# Shaping a nanobody against a MazG-like protein

The target was an actinomycete protein containing the putative catalytic core domain of a MazG nucleotide pyrophosphohydrolase.

Target sequence: MTSDAARDLVAISAWLDAHNGTRDPEAITWARIAKVSEEHGEAVAAFIGATGQNPRKGVTHTLDDVVDELLDVAVTALGAVEHLRGNRGEALDLLAAKIARVADRTRHAPAVSPTAHPTAPTP

Starting nanobody: QVQLQESGGGLVQPGGSLRLSCAASGSTSSIQSMGWYRQPPGKQREWVATIVDSGITIYADSVKGRFAISRDNAKNTVYLQMNDLKPEDTAVYYCNARLRLSSSWGQGTQVTVSS

Here is the predicted structure of the unmutated complex.
């Protein structure tokens, strides 16, 4: 991931924090987290449109639209990580470390056992 | 427990320049960003410019190209260079420091742009 993307994420997050800078700081944090849910709703709407699940409207979106909305979710979530980490440009490195941990777990996933209770993946 | 002190305000004619300063003291290592806000007469406080710890700067559209925010880490001081001032820039200017779940404000400094 490039340094330009990390710089852009910081700028986006800092811009949002600045525009809300007269609001209660905890309320800003709640709103940043909640925005992820709003963006996810747009991804769901795009998939409904791509599959024509509303028979009155038919197909109104493409799978490329769904990909674009999912990328909006990712940018919003990474912006919230920047907010929580003080806008220091850490979000993409944290994402890369998280991806590496997830990939390692899938390579070492335990075999299915009738008596075992698998542990939740570490985030 | 960050204290902020603004200085540098005053009366200036349109087209003129001023430089505001904001000195931070106390627990300054906990500051994540510093910025400037302004409250025009009879209006709500509005954002002007921000500098984050990494040095990235961002500006409100109304001041882009005319104002420049900068920082002197050795002095824990943030500056706002204001050029090509206009009557609509008249306001009380407040320094702000953002911490993790709180913020600190200065007392404000008056900038008046009048012919």
């Amino acid at each position: 991931m490039t340094s330009d993307a990390a710089r852009d994420l910081v700028a986006i997050s800092a811009w949002l924090d600045a525009h809300n800078g007269t609001r209660d700081p905890e309320a800003i944090t709640w709103a940043r987290i909640a925005k992820v849910s709003e963006e996810h709703g747009e991804a769901v709407a795009a998939f409904i449109g791509a599959t024509g699940q509303n028979p009155r409207k038919g197909v109104t979106h493409t799978l490329d639209d769904v990909v674009d909305e999912l990328l909006d979710v990712a940018v919003t979530a990474l912006g919230a990580v920047e907010h929580l980490r003080g806008n220091r440009g850490e979000a993409l490195d944290l994402l890369a470390a998280k991806i590496a941990r997830v990939a390692d777990r899938t390579r070492h996933a335990p075999a299915v056992s009738p008596t075992a209770h698998p542990t939740a993946p570490t985030p | 427990q960050v204290q902020l002190q603004e200085s540098g305000g005053g009366l200036v004619q349109p087209g003129g320049s001023l430089r505001l300063s904001c000195a931070a003291s106390g627990s300054t290592s906990s500051i994540q960003s510093m910025g400037w806000y302004r409250q025009p007469p009879g209006k709500q406080r509005e954002w002007v410019a921000t500098i984050v710890d990494s040095g990235i700067t961002i500006y409100a559209d109304s001041v882009k190209g005319r104002f420049a925010i900068s920082r002197d880490n050795a002095k824990n001081t943030v500056y706002l260079q204001m050029n090509d001032l206009k009557p609509e820039d008249t306001a009380v200017y407040y320094c702000n420091a953002r911490l993790r779940l709180s913020s600190s404000w200065g007392q404000g400094t008056q900038v008046t742009v009048s012919s």

The site comprised helical surfaces from Arg7 to His19 and Pro25 to Thr29, the loop between them, and a second loop carrying Gly86, Asn87 and Arg88. Residues are numbered sequentially along each chain, rather than by an antibody scheme. All structures and all effects on binding were computed, not measured.

Each design was made from the best one so far, called the working design, and compared with it. Mutations always refer to the nanobody.

## I56F, I58L, R98E and S103A

With I56F, I58L, R98E and S103A, predicted affinity fell sharply. No reliable complex emerged. Originally, the binder's Ile56 and Ile58 had rested on the target's first helix, and its Arg98 against target Asp17. Glutamate may have repelled that aspartate, or phenylalanine crowded the helix, but neither mutation was isolated.

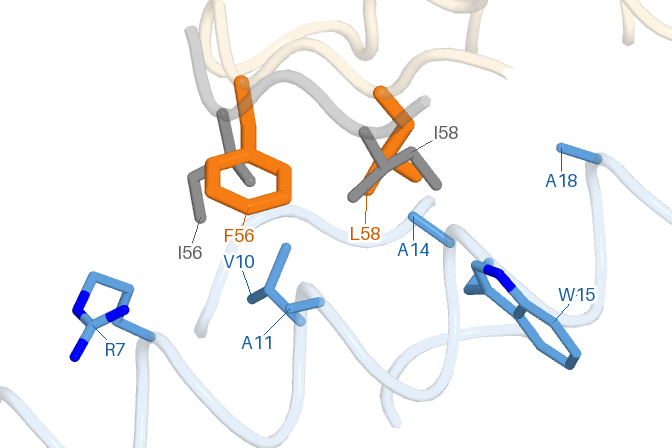
I58L and I56F, with old side chains in gray and new in orange, beside target Arg7, Val10, Ala14 and Trp15 in blue. The close-ups each come from a single predicted structure, whose polar contacts are dashed; the description keeps to bonds found in a majority of the models.

## Q32N and D53N

The pair Q32N and D53N ranked higher and became the working design. In CDR1, the shorter Asn32 kept the packing on target Gly86 and added a hydrogen bond to target Arg88, a plausible source of the gain. Binder residue 53 only grazed Arg88, whether as acid or amide.

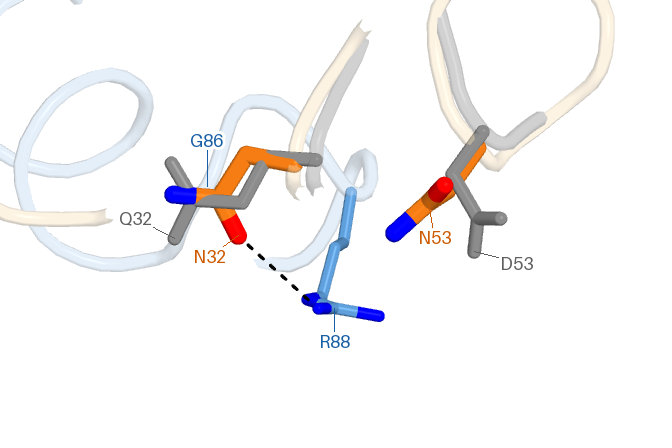
Q32N and D53N beside target Gly86 and Arg88.

## I58L and S102P

The predicted effect of I58L with S102P was negative, and both were dropped. Leucine lay against target Ala14 and Trp15 as isoleucine had, while proline lost only a marginal contact with target Pro25. These contacts explained little, although proline may have constrained the CDR3 backbone.

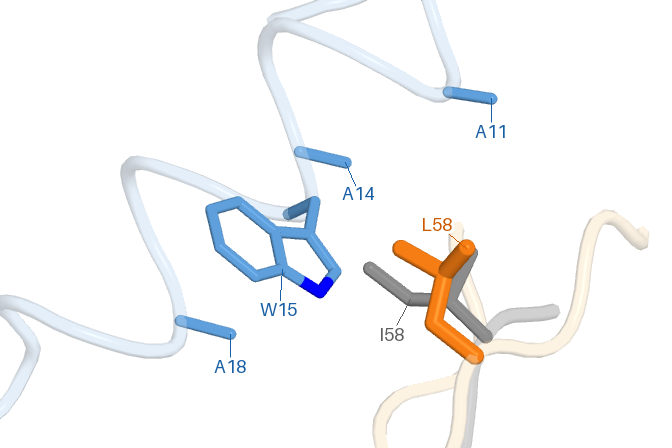
I58L beside target Ala11, Ala14, Trp15 and Ala18.

## S29D, I31R, N32L and S54D

Predicted affinity decreased with S29D, I31R, N32L and S54D, so none was kept. Leu32 gave up both the packing on target Gly86 and the hydrogen bond to target Arg88, while the binder's Arg31 brought a positive charge close to that same arginine. Either could have been costly. Neither new aspartate engaged the target consistently.

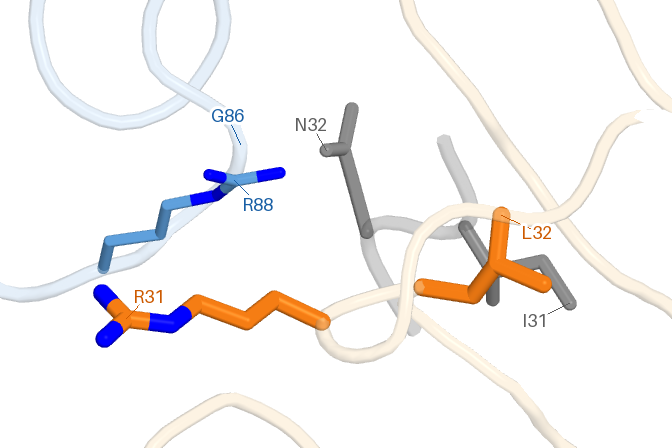
N32L and I31R near target Gly86 and Arg88.

## N53L and R100Q

N53L and R100Q left predicted affinity about level, and the working design stood. Leu53 settled against target Arg88 without evident benefit. Gln100 preserved the hydrogen bond to the backbone of target Leu84, an interaction that needs no charged side chain.

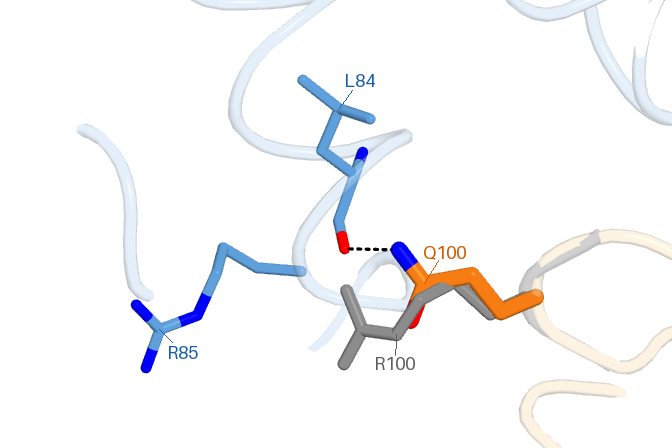
R100Q beside target Leu84 and Arg85.

## S33N, I58V, R98L and L101F

The design carrying S33N, I58V, R98L and L101F was more likely to bind, by the model, and all four were carried forward. Where serine had made no lasting contact, Asn33 hydrogen-bonded to target Asp17 and Asn87, linking helix and loop. Leu98 surrendered a salt bridge to Asp17 but packed against it and target Pro25. Val58 lay on target Ala11 and Ala14, and Phe101 merely brushed Pro25.

Together, the gains apparently outweighed the losses, which included the bond from binder Asn32 to Arg88 and some framework packing on target Thr22.

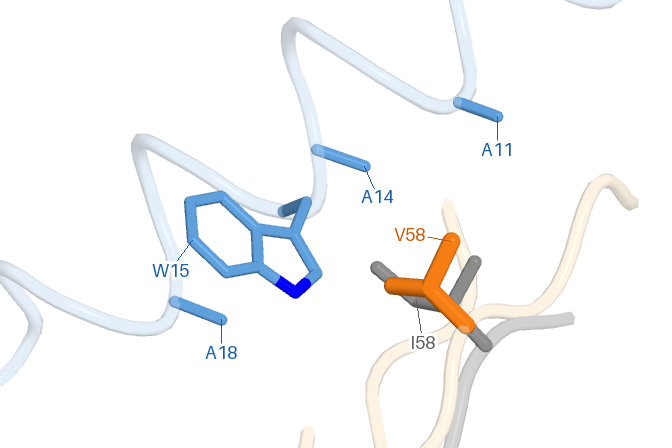
I58V beside target Ala11, Ala14, Trp15 and Ala18.

## S29A, N32D, S54G and S102N

The ranking was essentially unchanged by S29A, N32D, S54G and S102N, which were not retained. Asp32, close to asparagine in shape, still rested on target Gly86. The three serines had only skimmed the target, which may explain why their replacement was tolerated.

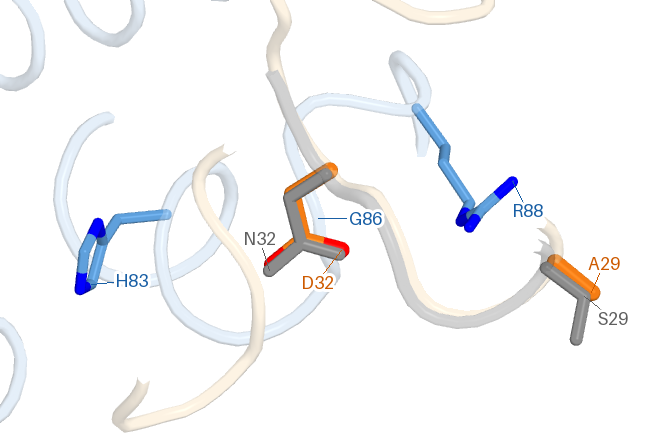
N32D and S29A near target His83, Gly86 and Arg88.

## V52N, N53W, S54H and F101V

V52N, N53W, S54H and F101V together ranked far lower and were discarded. The nanobody could not be placed with confidence. Its Val52 had sat against target Ala14 and Asn87, so a polar replacement followed by two bulky rings may have spoiled the fit of CDR2.

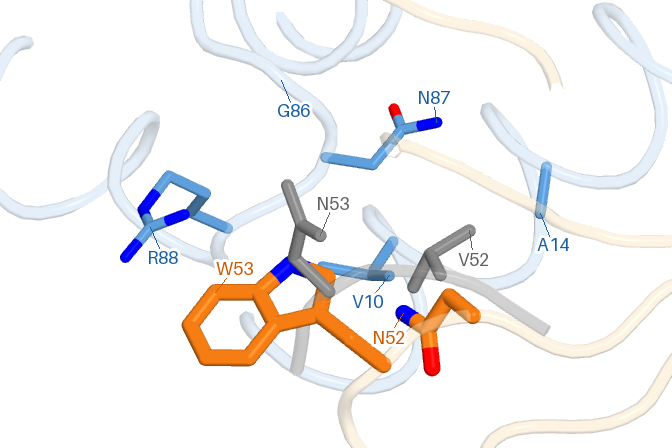
V52N and N53W near target Val10, Ala14, Asn87 and Arg88.

## T57A and L99M

Predicted affinity rose with T57A and L99M, and both joined the working design. Neither new side chain held a steady contact with the target. Elsewhere, binder Arg45 regained target Thr22 and binder Val52 reached target Val10, while Asn53 eased away from target Arg88. The benefit may have been indirect, and the contacts did not establish its cause.

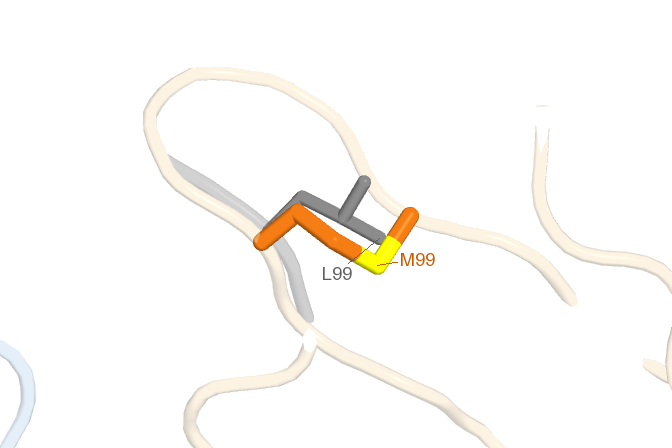
L99M, with no target residue near enough to be drawn.

## L98F and F101G

L98F with F101G lowered predicted affinity and was set aside. Phe98 kept target Pro25 and Ile28 but exchanged Asp17 for His83. The binder's Phe101 had by now come to lie on target Glu26 and Thr29, and glycine, lacking a side chain, forfeited that packing and may have loosened CDR3.

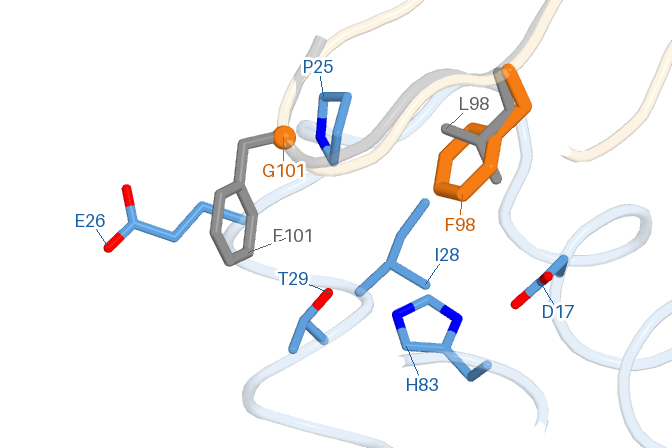
L98F and F101G beside target Asp17, Pro25, Glu26, Ile28, Thr29 and His83.

## N33F and L98Y

The predicted effect of N33F and L98Y was strongly negative, and neither was kept. No dependable binding geometry was found. Phenylalanine could not supply the hydrogen bonds that Asn33 had made to target Asp17 and Asn87, and two aromatic rings near Asp17 may have competed for space.

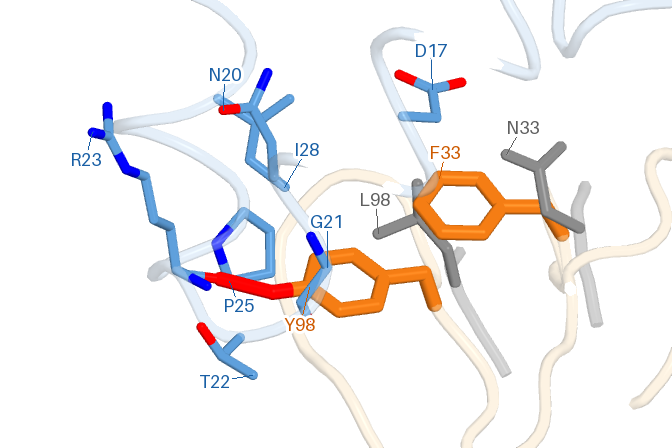
L98Y and N33F near target Asp17, Pro25 and Ile28.

## I31Y, N33R, N53E and S103V

Predicted affinity fell steeply with I31Y, N33R, N53E and S103V, leaving the working design in place. Salt bridges did form, from Arg33 to target Asp17 and from Glu53 to target Arg88. However, the Asn33 link to target Asn87 vanished, along with some packing by binder Arg45, Val52 and Leu98. Charge pairing, which carries a cost in shedding water, apparently did not compensate.

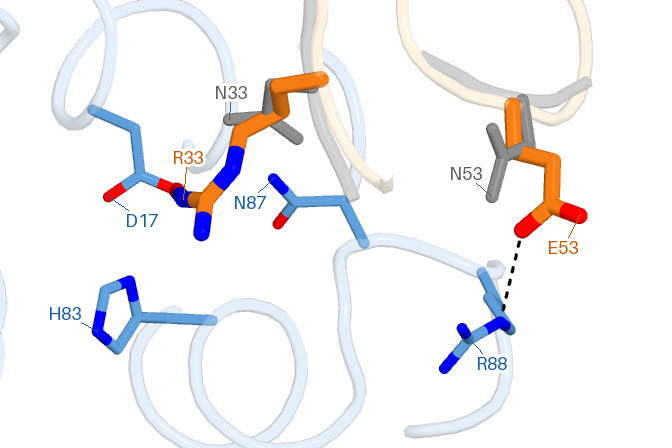
N33R and N53E beside target Asp17, Asn87 and Arg88.

## I56H and N96H

By the model, I56H and N96H made binding much less likely, and both were rejected. Ile56 had covered target Arg7, Val10 and Ala11, whereas the more polar histidine reached only Ala11. Binder Trp47 also parted from target Trp15. New contacts, including a hydrogen bond from His96 to the backbone of target Gly21, seemed a poor exchange for this hydrophobic packing.

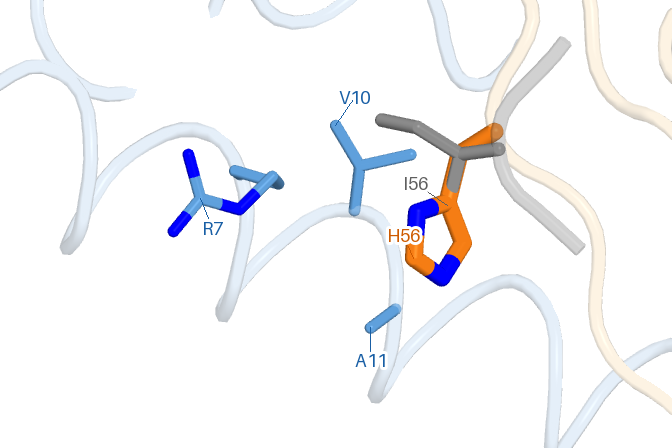
I56H beside target Arg7, Val10 and Ala11.

## T50A and L98K

The design with T50A and L98K ranked lower and was not adopted. Lys98 lay against target Asp17 and Gly21 without forming a salt bridge, and abandoned the nonpolar Pro25 and Ile28. That loss was the likelier cause, since binder residue 50 hardly met the target in either form.

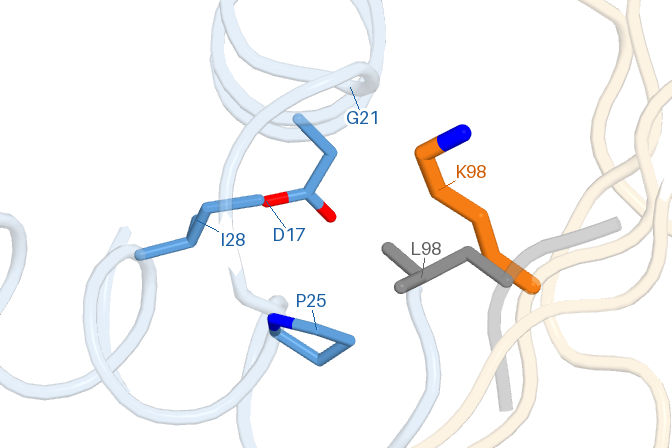
L98K near target Asp17, Gly21, Pro25 and Ile28.

## N32K and L98N

N32K and L98N decreased predicted affinity, so the working design remained. Lys32 gained a salt bridge to target Asp17 and a hydrogen bond to target His83, but the polar Asn98 lost all of leucine's packing. This again suggested that covering target Pro25 and Ile28 mattered.

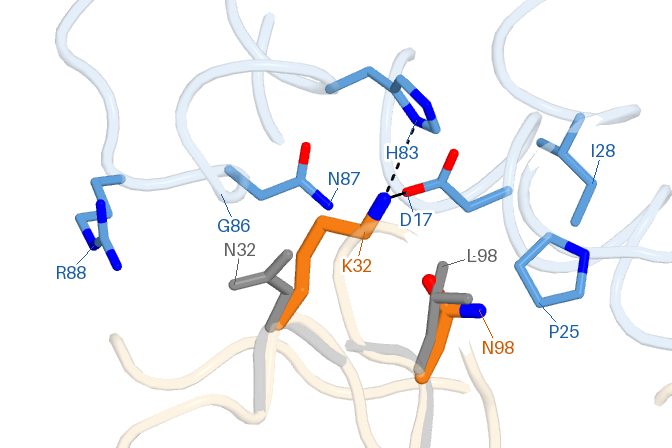
N32K and L98N near target Asp17, Pro25, Ile28 and His83.

## L98F and S103A

With L98F and S103A, predicted affinity held about steady, and neither was adopted. Phe98 retained target Asp17, Pro25 and Ile28 and added His83, while Ala103 stayed peripheral. Phenylalanine thus seemed acceptable here, pointing to F101G as the likelier liability in the earlier pairing.

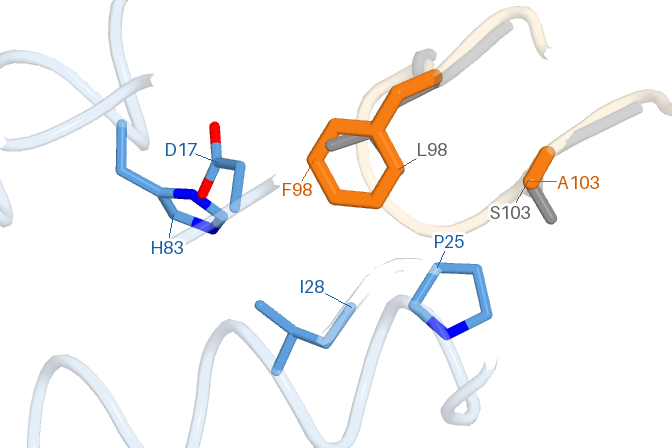
L98F and S103A beside target Asp17, Pro25, Ile28 and His83.

## The resulting nanobody

The best design carried Q32N, S33N, D53N, T57A, I58V, R98L, L99M and L101F. It ranked far higher than the starting nanobody, and its interface was predicted with moderate confidence.

Final sequence: QVQLQESGGGLVQPGGSLRLSCAASGSTSSINNMGWYRQPPGKQREWVATIVNSGIAVYADSVKGRFAISRDNAKNTVYLQMNDLKPEDTAVYYCNALMRFSSSWGQGTQVTVSS

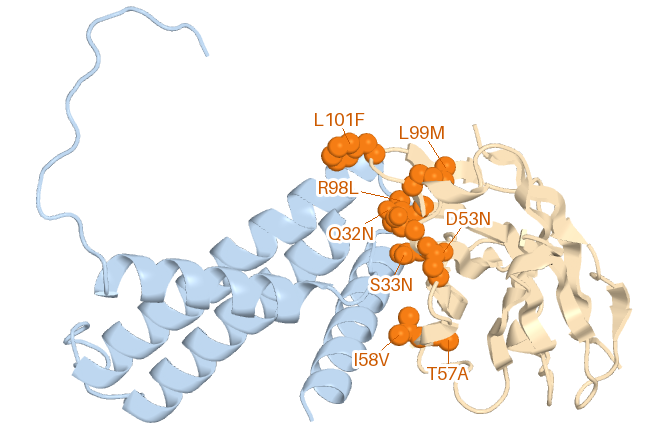
The whole final complex, with the target pale blue, the binder pale orange and its mutated side chains as orange spheres.

## What this target asked of a binder

Because mutations came in groups, preferences at single positions remained inferences. Along the target's first helix, the predictions favored compact, branched hydrophobic side chains in CDR2, namely Val52, Ile56 and Val58. The binder's framework residues Tyr37, Arg45, Trp47 and Trp105 continued the interface from target Trp15 to Thr22. In CDR3, they favored leucine or phenylalanine at 98, over target Pro25 and Ile28, and a substantial side chain such as phenylalanine at 101. In CDR1, small polar residues fared best, with Asn33 bridging target Asp17 and Asn87, and asparagine or aspartate at 32 beside target Gly86.

The predictions disfavored designs with bulky residues at 33, rings at 56, polar or charged residues replacing Val52 or Leu98, glycine at 101 or proline at 102. Added salt bridges did not rescue designs that gave up hydrophobic packing.